Client: The target is the calcium/calmodulin-dependent protein kinase II association-domain domain-containing protein from the PVC group. The binder is a minibinder. Everything we discuss, structures and outcomes alike, is computed by models, and no effect has been checked at the bench.

Target sequence: MVSRLMLRLILLLPVASADERIEELNTYWAEVSRAVKAGDFEGYKATCHPDGVLISGKKKTSYLLAKALEIWKPGIDATKAGKVEAAVDFRFSKRWGDPKTAHEIGMFRYQHVDEKGVAKTEYIHLEALLVKKGRWLILMENQKSSGTKEEWERLKK

Starting binder sequence: DDDDDDDKKEKKLKLYIKIIHKKLRKIAKDDDKNIRKFVKLLVKIAFAYQAGADIEEIIKLLEELEKQ

The two are predicted to dock like this:
């Protein structure tokens, strides 16, 4: 009886848990989503590791994230100016990590409305590697392939 | 046998996860001078998968990454 109470007390010691990492990463991805929707270039750039990489399976190419940011900036600025609309949402099937690292597999859904009001929606299979250095930063964004709405719907929000 | 191939693929996937997580922990702990080599190898691994590389080729790239 005493040994079970002592074991219970020992297990109550505070330790960083998967729940804390997942909540921090949910906040991280929500900030990415916010920055895209707001057209906040500096906010979006702040989510990226300066040595990070973007990989596109569809285009069979890669860019440093710093280069991808240069390519994306005109579109992000157009969103901020209200000329176009953009939104991104994330859903994950696998989420490994510790307090300072993350390896996440899932999908994103990207929605865009151009200046003529033409809407498009893309579903992309995503593998991400992240590190926490004061804040969470994406080191690898691997956009592996196009996915489907049905695959997206099977993932939990 | 299909079962043997699935077991071999599972072991190799576990090796991928193990090596990637080990390297990530090093990067998160220190400024790794080899971070650019790490991301370059990640690109090679991703493209090898897309090109249909067999599991042995992927393992060779992972072993190169582990040496970083």
């Amino acid at each position: 009886m005493v040994s079970r109470l002592m074991l219970r007390l020992i297990l109550l010691l505070p330790v960083a848990s998967a729940d804390e990492r997942i909540e921090e990463l949910n906040t991280y991805w929500a900030e990415v989503s916010r920055a895209v929707k707001a057209g906040d270039f500096e906010g979006y750039k702040a989510t990226c590791h300066p040595d990070g990489v973007l990989i596109s399976g569809k285009k069979k190419t890669s860019y440093l994230l710093a280069k991808a940011l240069e390519i994306w900036k005109p579109g992000i600025d157009a969103t901020k100016a209200g000329k176009v609309e953009a939104a991104v949402d994330f859903r994950f099937s696998k989420r490994w990590g510790d307090p300072k690292t993350a390896h996440e597999i899932g999908m994103f859904r990207y929605q865009h409305v151009d200046e003529k009001g033409v809407a498009k929606t893309e579903y992309i299979h995503l593998e991400a590697l992240l590190v926490k250095k004061g804040r969470w930063l994406i080191l690898m964004e691997n956009q592996k392939s196009s996915g489907t709405k049905e695959e997206w719907e099977r993932l939990k929000k | 046998d299909d079962d043997d191939d699935d077991d071999k693929k599972e072991k190799k996937l576990k090796l991928y996860i193990k090596i990637i997580h080990k390297k990530l922990r090093k990067i998160a702990k220190d400024d790794d001078k080899n971070i650019r080599k790490f991301v370059k190898l990640l690109v090679k691994i991703a493209f090898a998968y897309q090109a249909g590389a067999d599991i042995e080729e992927i393992i060779k790239l992972l072993e190169e990454l582990e040496k970083q």

Client: The first mutation is F47M, on the binder's second helix. What does it do?

Consultant: It scores above the starting design, so Met47 is carried forward. In the start, the binder's Phe47 packs against the target's Ile55, Lys60 and Thr61. Met47 keeps Ile55 and Thr61 but gives up Lys60. Nearby, Val43 and Ala46 of the binder both gain contact with the target's Met140, while Ala28 loses Lys100 and Val131. A plausible reason is that methionine, also nonpolar but without the ring, suits this mostly nonpolar patch.

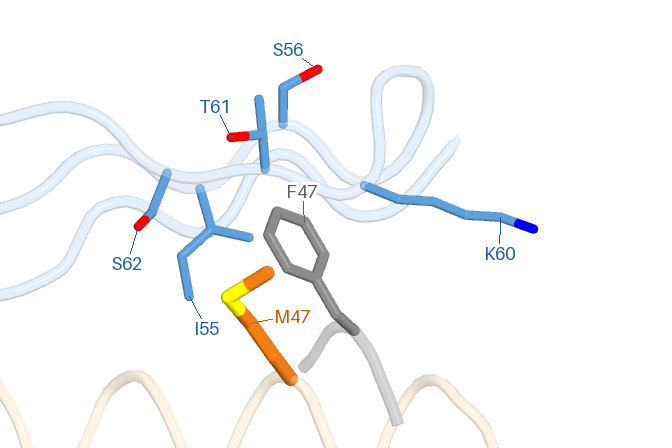
Close-up of F47M, with the old side chain in gray, the new one in orange and target residues Ile55, Ser56, Lys60, Thr61 and Ser62 in blue. These views use one predicted model apiece and draw its polar contacts as dashes; the text counts only contacts that most of the models share.

Client: Next, on that Met47 design, comes L24F + I35V + V43L. Three nonpolar residues are exchanged for other nonpolar ones. Does the interface accept them?

Consultant: No, the predicted effect is strongly negative, and the best design so far stays as it was. Before the change, the binder's Leu24 on helix 1 packs against the target's Thr101, Leu129 and Val131. On helix 2, Ile35 touches His49 and Asp51, and Val43 sits against Val53, Ile55 and Met140. For the triple mutant the model settles on no reliable placement, so there are no new contacts to compare. The three changes came together, and this result alone cannot say which one does the harm.

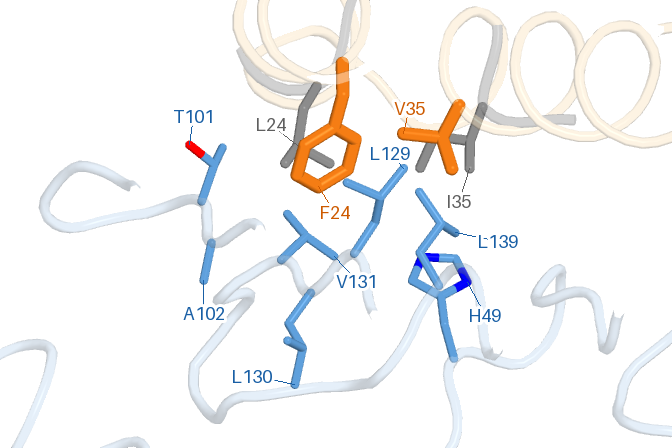
Close-up of L24F and I35V, with target residues His49, Thr101, Ala102, Leu129, Leu130, Val131 and Leu139.

Client: Take position 24 alone, then, with a polar side chain: L24N.

Consultant: This one is predicted to be neutral, and the best design so far is kept. Asn24 still packs against the target's Thr101 but leaves Leu129 and Val131. In exchange, its side chain hydrogen-bonds to the backbone of the target's Ala102 and Leu130. The likely inference is that the design does not lean heavily on leucine's nonpolar packing here.

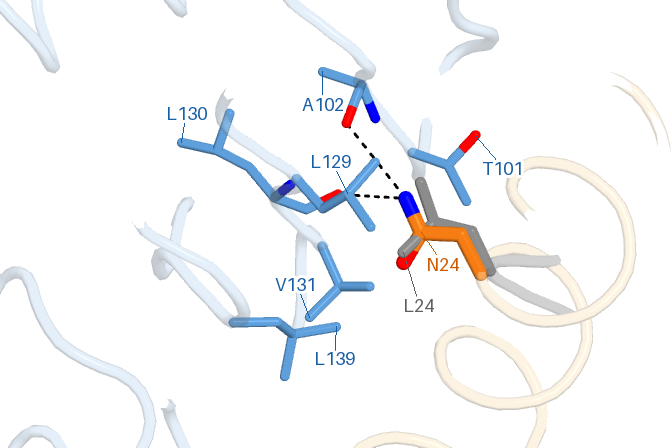
Close-up of L24N, with target residues Thr101, Ala102, Leu129, Leu130, Val131 and Leu139.

Client: What about H21A + A28Y + V43W? That removes one large side chain and adds two.

Consultant: The combination scores far below the best design so far and is not adopted. His21 on helix 1 normally packs against the target's Trp96 and His103 and hydrogen-bonds to His103. Ala28 only brushes Lys100, Thr101, Val131 and Lys133, whereas Val43 is in close contact with Val53, Ile55 and Met140. Alanine cannot replace histidine's hydrogen bond, and tryptophan is much bulkier than valine, so either could contribute. The model gives no trustworthy pose for the mutant, however, and the blame cannot be divided.

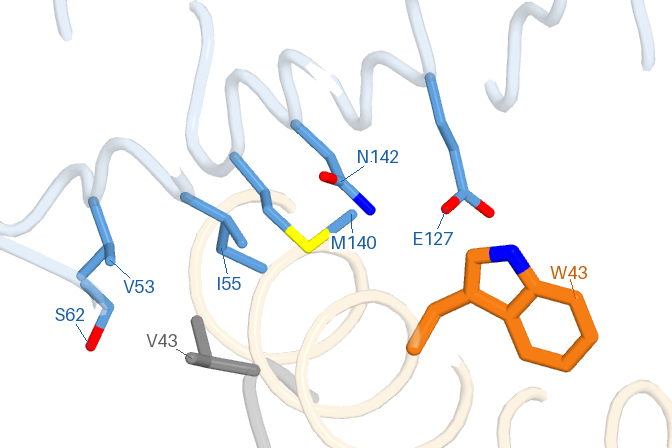
Close-up of V43W, the variant laid onto the earlier design's pose, with target residues Val53, Ile55, Ser62, Glu127, Met140 and Asn142.

Client: R25K keeps the positive charge on helix 1. Does the exact side chain matter?

Consultant: Apparently not: predicted affinity is essentially unchanged, and Arg25 stays. Both arginine and lysine make only loose contact with the target's Asp98 and Thr101. Since the charge is the same and the contact is light either way, a neutral result is unsurprising.

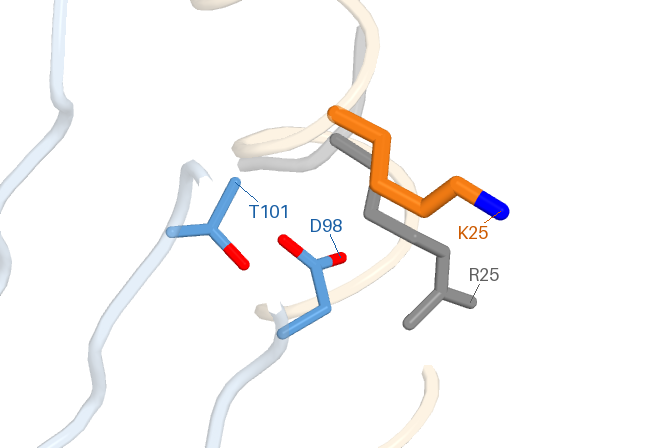
Close-up of R25K, with target residues Asp98 and Thr101.

Client: Now Y16F + I27V + D30A, two mutations on helix 1 and one in the loop between the helices.

Consultant: It is expected to be a weaker binder, so none of the three is carried forward. The binder's Tyr16 packs against the target's His103 and Glu127 and hydrogen-bonds to Glu127; Phe16 holds no lasting contact. Ile27 loses its packing on Val131 and Leu139, and the backbone hydrogen bonds that residues 27 and 30 make to Lys133 also go. Phenylalanine has no hydroxyl to restore the Glu127 bond, which may be part of the cost. The trial does not separate the three changes.

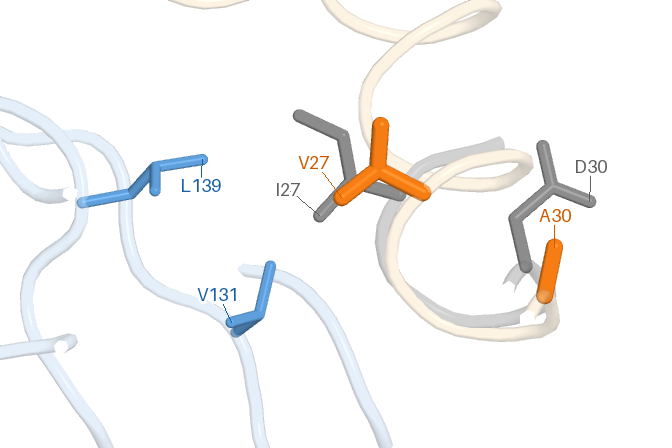
Close-up of I27V and D30A, with target residues Val131 and Leu139.

Client: Back to position 24 with something smaller still: L24S.

Consultant: Again the prediction is neutral, and Leu24 remains. Ser24 keeps only the packing on the target's Thr101, losing Leu129 and Val131, while the binder's Val39 gains contact with Leu139. Unlike Asn24, it makes no hydrogen bonds to the target's backbone. That suggests those bonds are not needed for a small polar residue to be tolerated here.

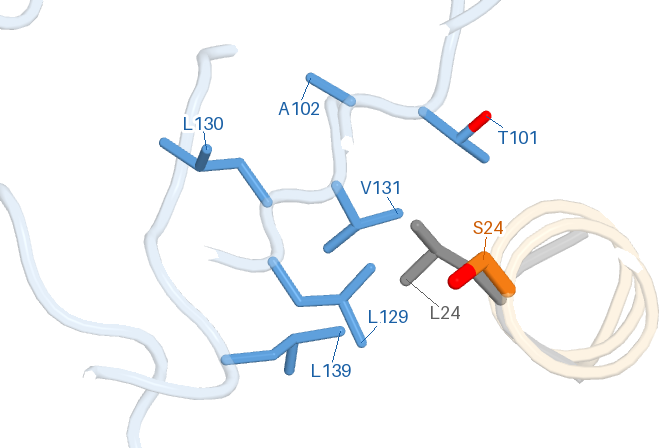
Close-up of L24S, with target residues Thr101, Ala102, Leu129, Leu130, Val131 and Leu139.

Client: Can a smaller nonpolar residue stand in for the tyrosine? The mutation is Y16V, by itself.

Consultant: It is predicted to be deleterious, and the best design so far is unchanged. Val16 has no steady contact with the target, so the packing on His103 and Glu127 and the hydrogen bond to Glu127 all disappear. Other binder residues shift too: Ile20 loses His103, Leu24 loses Leu129, and the backbone of Ile27 no longer bonds to Lys133. New packing by Arg25, Phe38 and Val39 does not make up for this in the prediction. Valine has neither the ring nor the hydroxyl of tyrosine, which probably explains much of the loss.

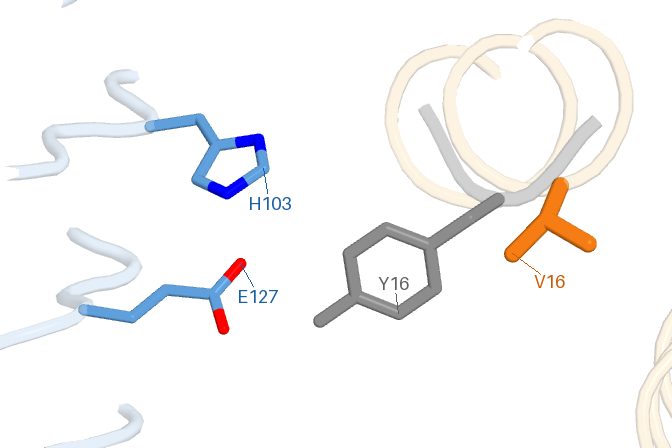
Close-up of Y16V, with target residues His103 and Glu127.

Client: Another triple: I20M + L24D + Q50S.

Consultant: Predicted affinity decreases sharply, and the mutations are dropped. Ile20 packs against the target's His103 and Leu129, and Leu24 against Thr101, Leu129 and Val131. At the far end of helix 2, the side chain of Gln50 hydrogen-bonds to Asn142 and to the backbone of Lys144. Aspartate would bring a negative charge to a largely nonpolar spot, a possible problem. Still, the model finds no dependable pose, and the contributions cannot be told apart.

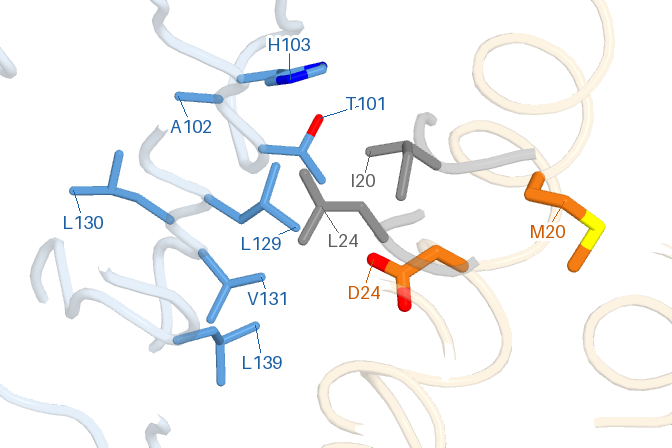
Close-up of L24D and I20M, the variant laid onto the earlier design's pose, with target residues Thr101, Ala102, His103, Leu129, Leu130, Val131 and Leu139.

Client: V39T puts a polar group on helix 2. How does that fare?

Consultant: It scores level with the best design so far, which keeps Val39. Both side chains pack against the target's Val53. Threonine is close to valine in size, which may be why the added polarity makes no visible difference.

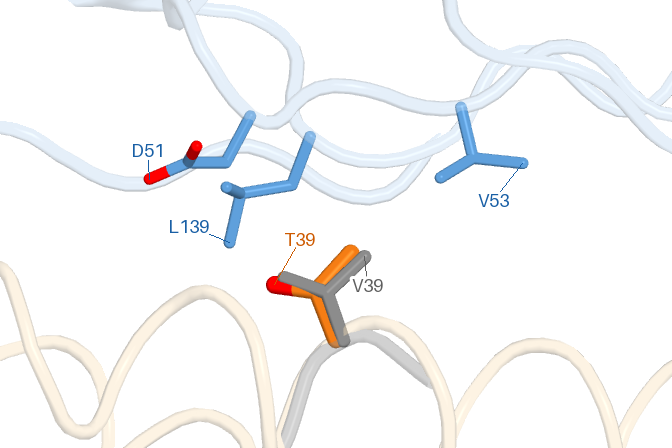
Close-up of V39T, with target residues Asp51, Val53 and Leu139.

Client: V43I is a small enlargement of a nonpolar residue. Is there space for it?

Consultant: The predicted effect is negative, so Val43 stays. Ile43 keeps the target's Val53 and Ile55 but trades Met140 for Ser62. Several contacts are even gained elsewhere, including Leu13 on Lys94 and Met47 on Lys60, so contact number does not explain the result. One possibility is that the slightly larger side chain fits less well here.

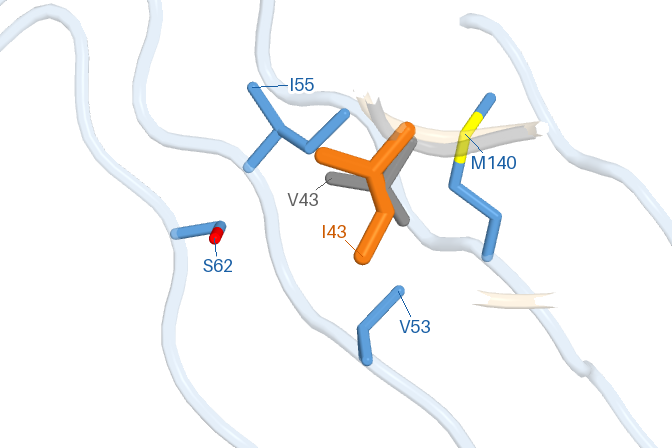
Close-up of V43I, with target residues Val53, Ile55, Ser62 and Met140.

Client: Y16F has appeared only in company. What happens when it is the sole mutation?

Consultant: It scores far below the best design so far and is rejected. Phe16 loses steady contact with the target, including the hydrogen bond to Glu127. The binder's Ile20, Leu24 and Ile27 also give up contacts with His103, Leu129 and Leu139 respectively. Phenylalanine keeps the aromatic ring and lacks only the hydroxyl, so the loss of that polar group is the likeliest cause.

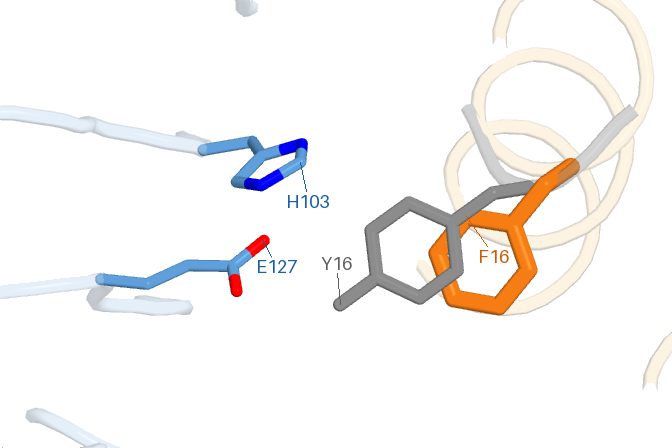
Close-up of Y16F, with target residues His103 and Glu127.

Client: I35K places a positive charge at the start of helix 2. Does it help or hurt?

Consultant: Neither: it is predicted to be neutral, and Ile35 is retained. Ile35 packs against the target's His49 and Asp51, whereas Lys35 gives up both and lies near Lys133, a residue of the same charge. The backbone bond from Asp30 to Lys133 is lost as well, while Val39 gains Leu139. On contacts alone one might expect a penalty, and they do not explain why none appears.

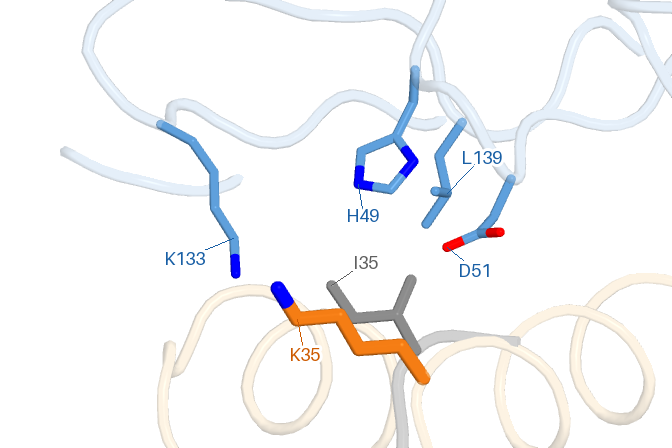
Close-up of I35K, with target residues His49, Asp51, Lys133 and Leu139.

Client: And Y16F + R25V + M47I?

Consultant: This is expected to be a much weaker binder, and the best design so far stands. Phe16 still packs against the target's His103 here, but the hydrogen bond to Glu127 is gone. Val25 touches Asp98 and Thr101 as lightly as arginine did, and Ile47 only grazes Ile55, having lost Thr61. Y16F alone already gives a large predicted drop, so it could account for this one; what the other two add is unclear.

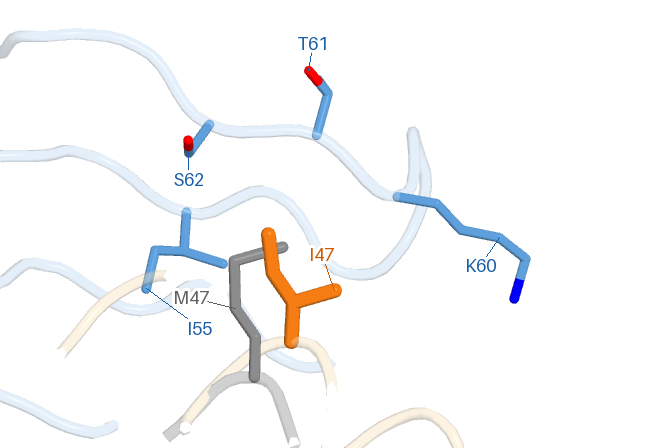
Close-up of M47I, with target residues Ile55, Lys60, Thr61 and Ser62.

Client: The next combination is I17K + R36V + L42F, which adds a charge on helix 1, removes one on helix 2 and introduces a ring.

Consultant: The predicted effect is positive, and all three mutations are carried forward. Lys17 still packs against the target's Trp96, as isoleucine did. Val36 keeps its packing on Asp51 but loses arginine's salt bridge to it. Phe42 stays against Leu129, and the binder's Met47 regains Lys60. The larger nonpolar surface of Phe42 may help, but the gain belongs to the trio, and the contacts do not show which member earns it.

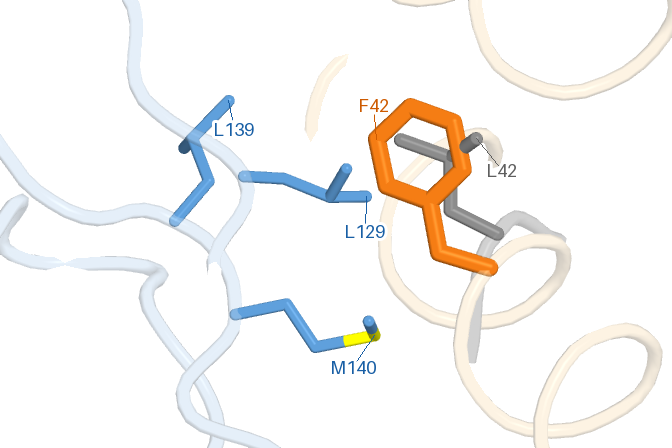
Close-up of L42F, with target residues Leu129, Leu139 and Met140.

Client: On that new design, D30G + V36K + A46V. What changes?

Consultant: It scores far below the best design so far, so Asp30, Val36 and Ala46 remain. Gly30 lightly touches the target's Lys133, where Asp30 had no steady contact. Lys36 only skims Asp51, despite their opposite charges. Val46 keeps Met140 and adds Ile55. These contacts do not explain so large a drop, and the three mutations cannot be separated.

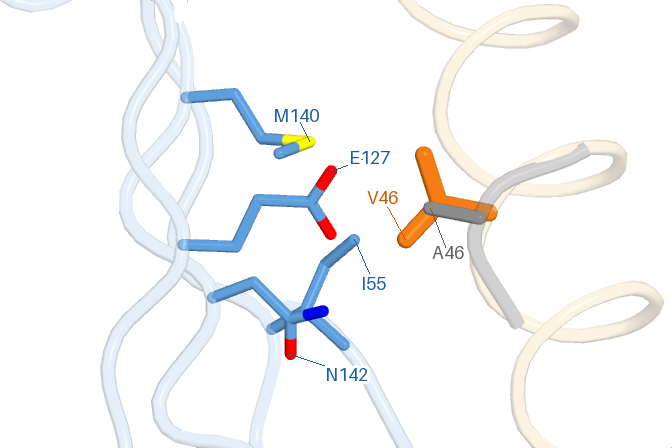
Close-up of A46V, with target residues Ile55, Glu127, Met140 and Asn142.

Client: Which design finishes on top, then?

Consultant: The best overall is the start with I17K + R36V + L42F + F47M, and it is predicted to bind more strongly than the start.

Final binder sequence: DDDDDDDKKEKKLKLYKKIIHKKLRKIAKDDDKNIVKFVKLFVKIAMAYQAGADIEEIIKLLEELEKQ

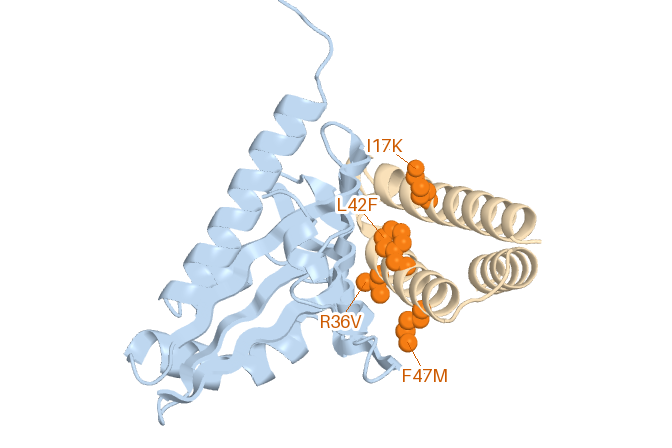
The whole final complex, target in pale blue and binder in pale orange, with the side chains that differ from the start as orange spheres.

Client: What does this target want from a binder?

Consultant: The predictions favor a tyrosine at position 16 above all. Both Phe16 and Val16 are unfavorable on their own, which points to a side chain with a ring and a hydroxyl that can reach the target's Glu127 and His103. Position 43 favors a compact valine against Val53 and Ile55: isoleucine alone is worse, and leucine and tryptophan appear only in failing combinations. At position 47, flexible, nonpolar methionine is preferred to phenylalanine beside Ile55 and Thr61.

Lys17, Val36 and Phe42 are favored as a set, facing Trp96, Asp51 and Leu129, with their separate merits unknown. Other positions are more forgiving. Position 24 accepts asparagine or serine, 25 accepts lysine, 35 accepts lysine and 39 accepts threonine, each with little predicted change. His21 and Gln50 make polar contacts with His103 and Asn142 that look worth keeping, though they were altered only alongside other residues.

The main things to avoid are losing the Tyr16 hydroxyl and adding bulk at position 43. Caution also suits changes at Asp30 and Ala46, where the evidence comes only from combinations.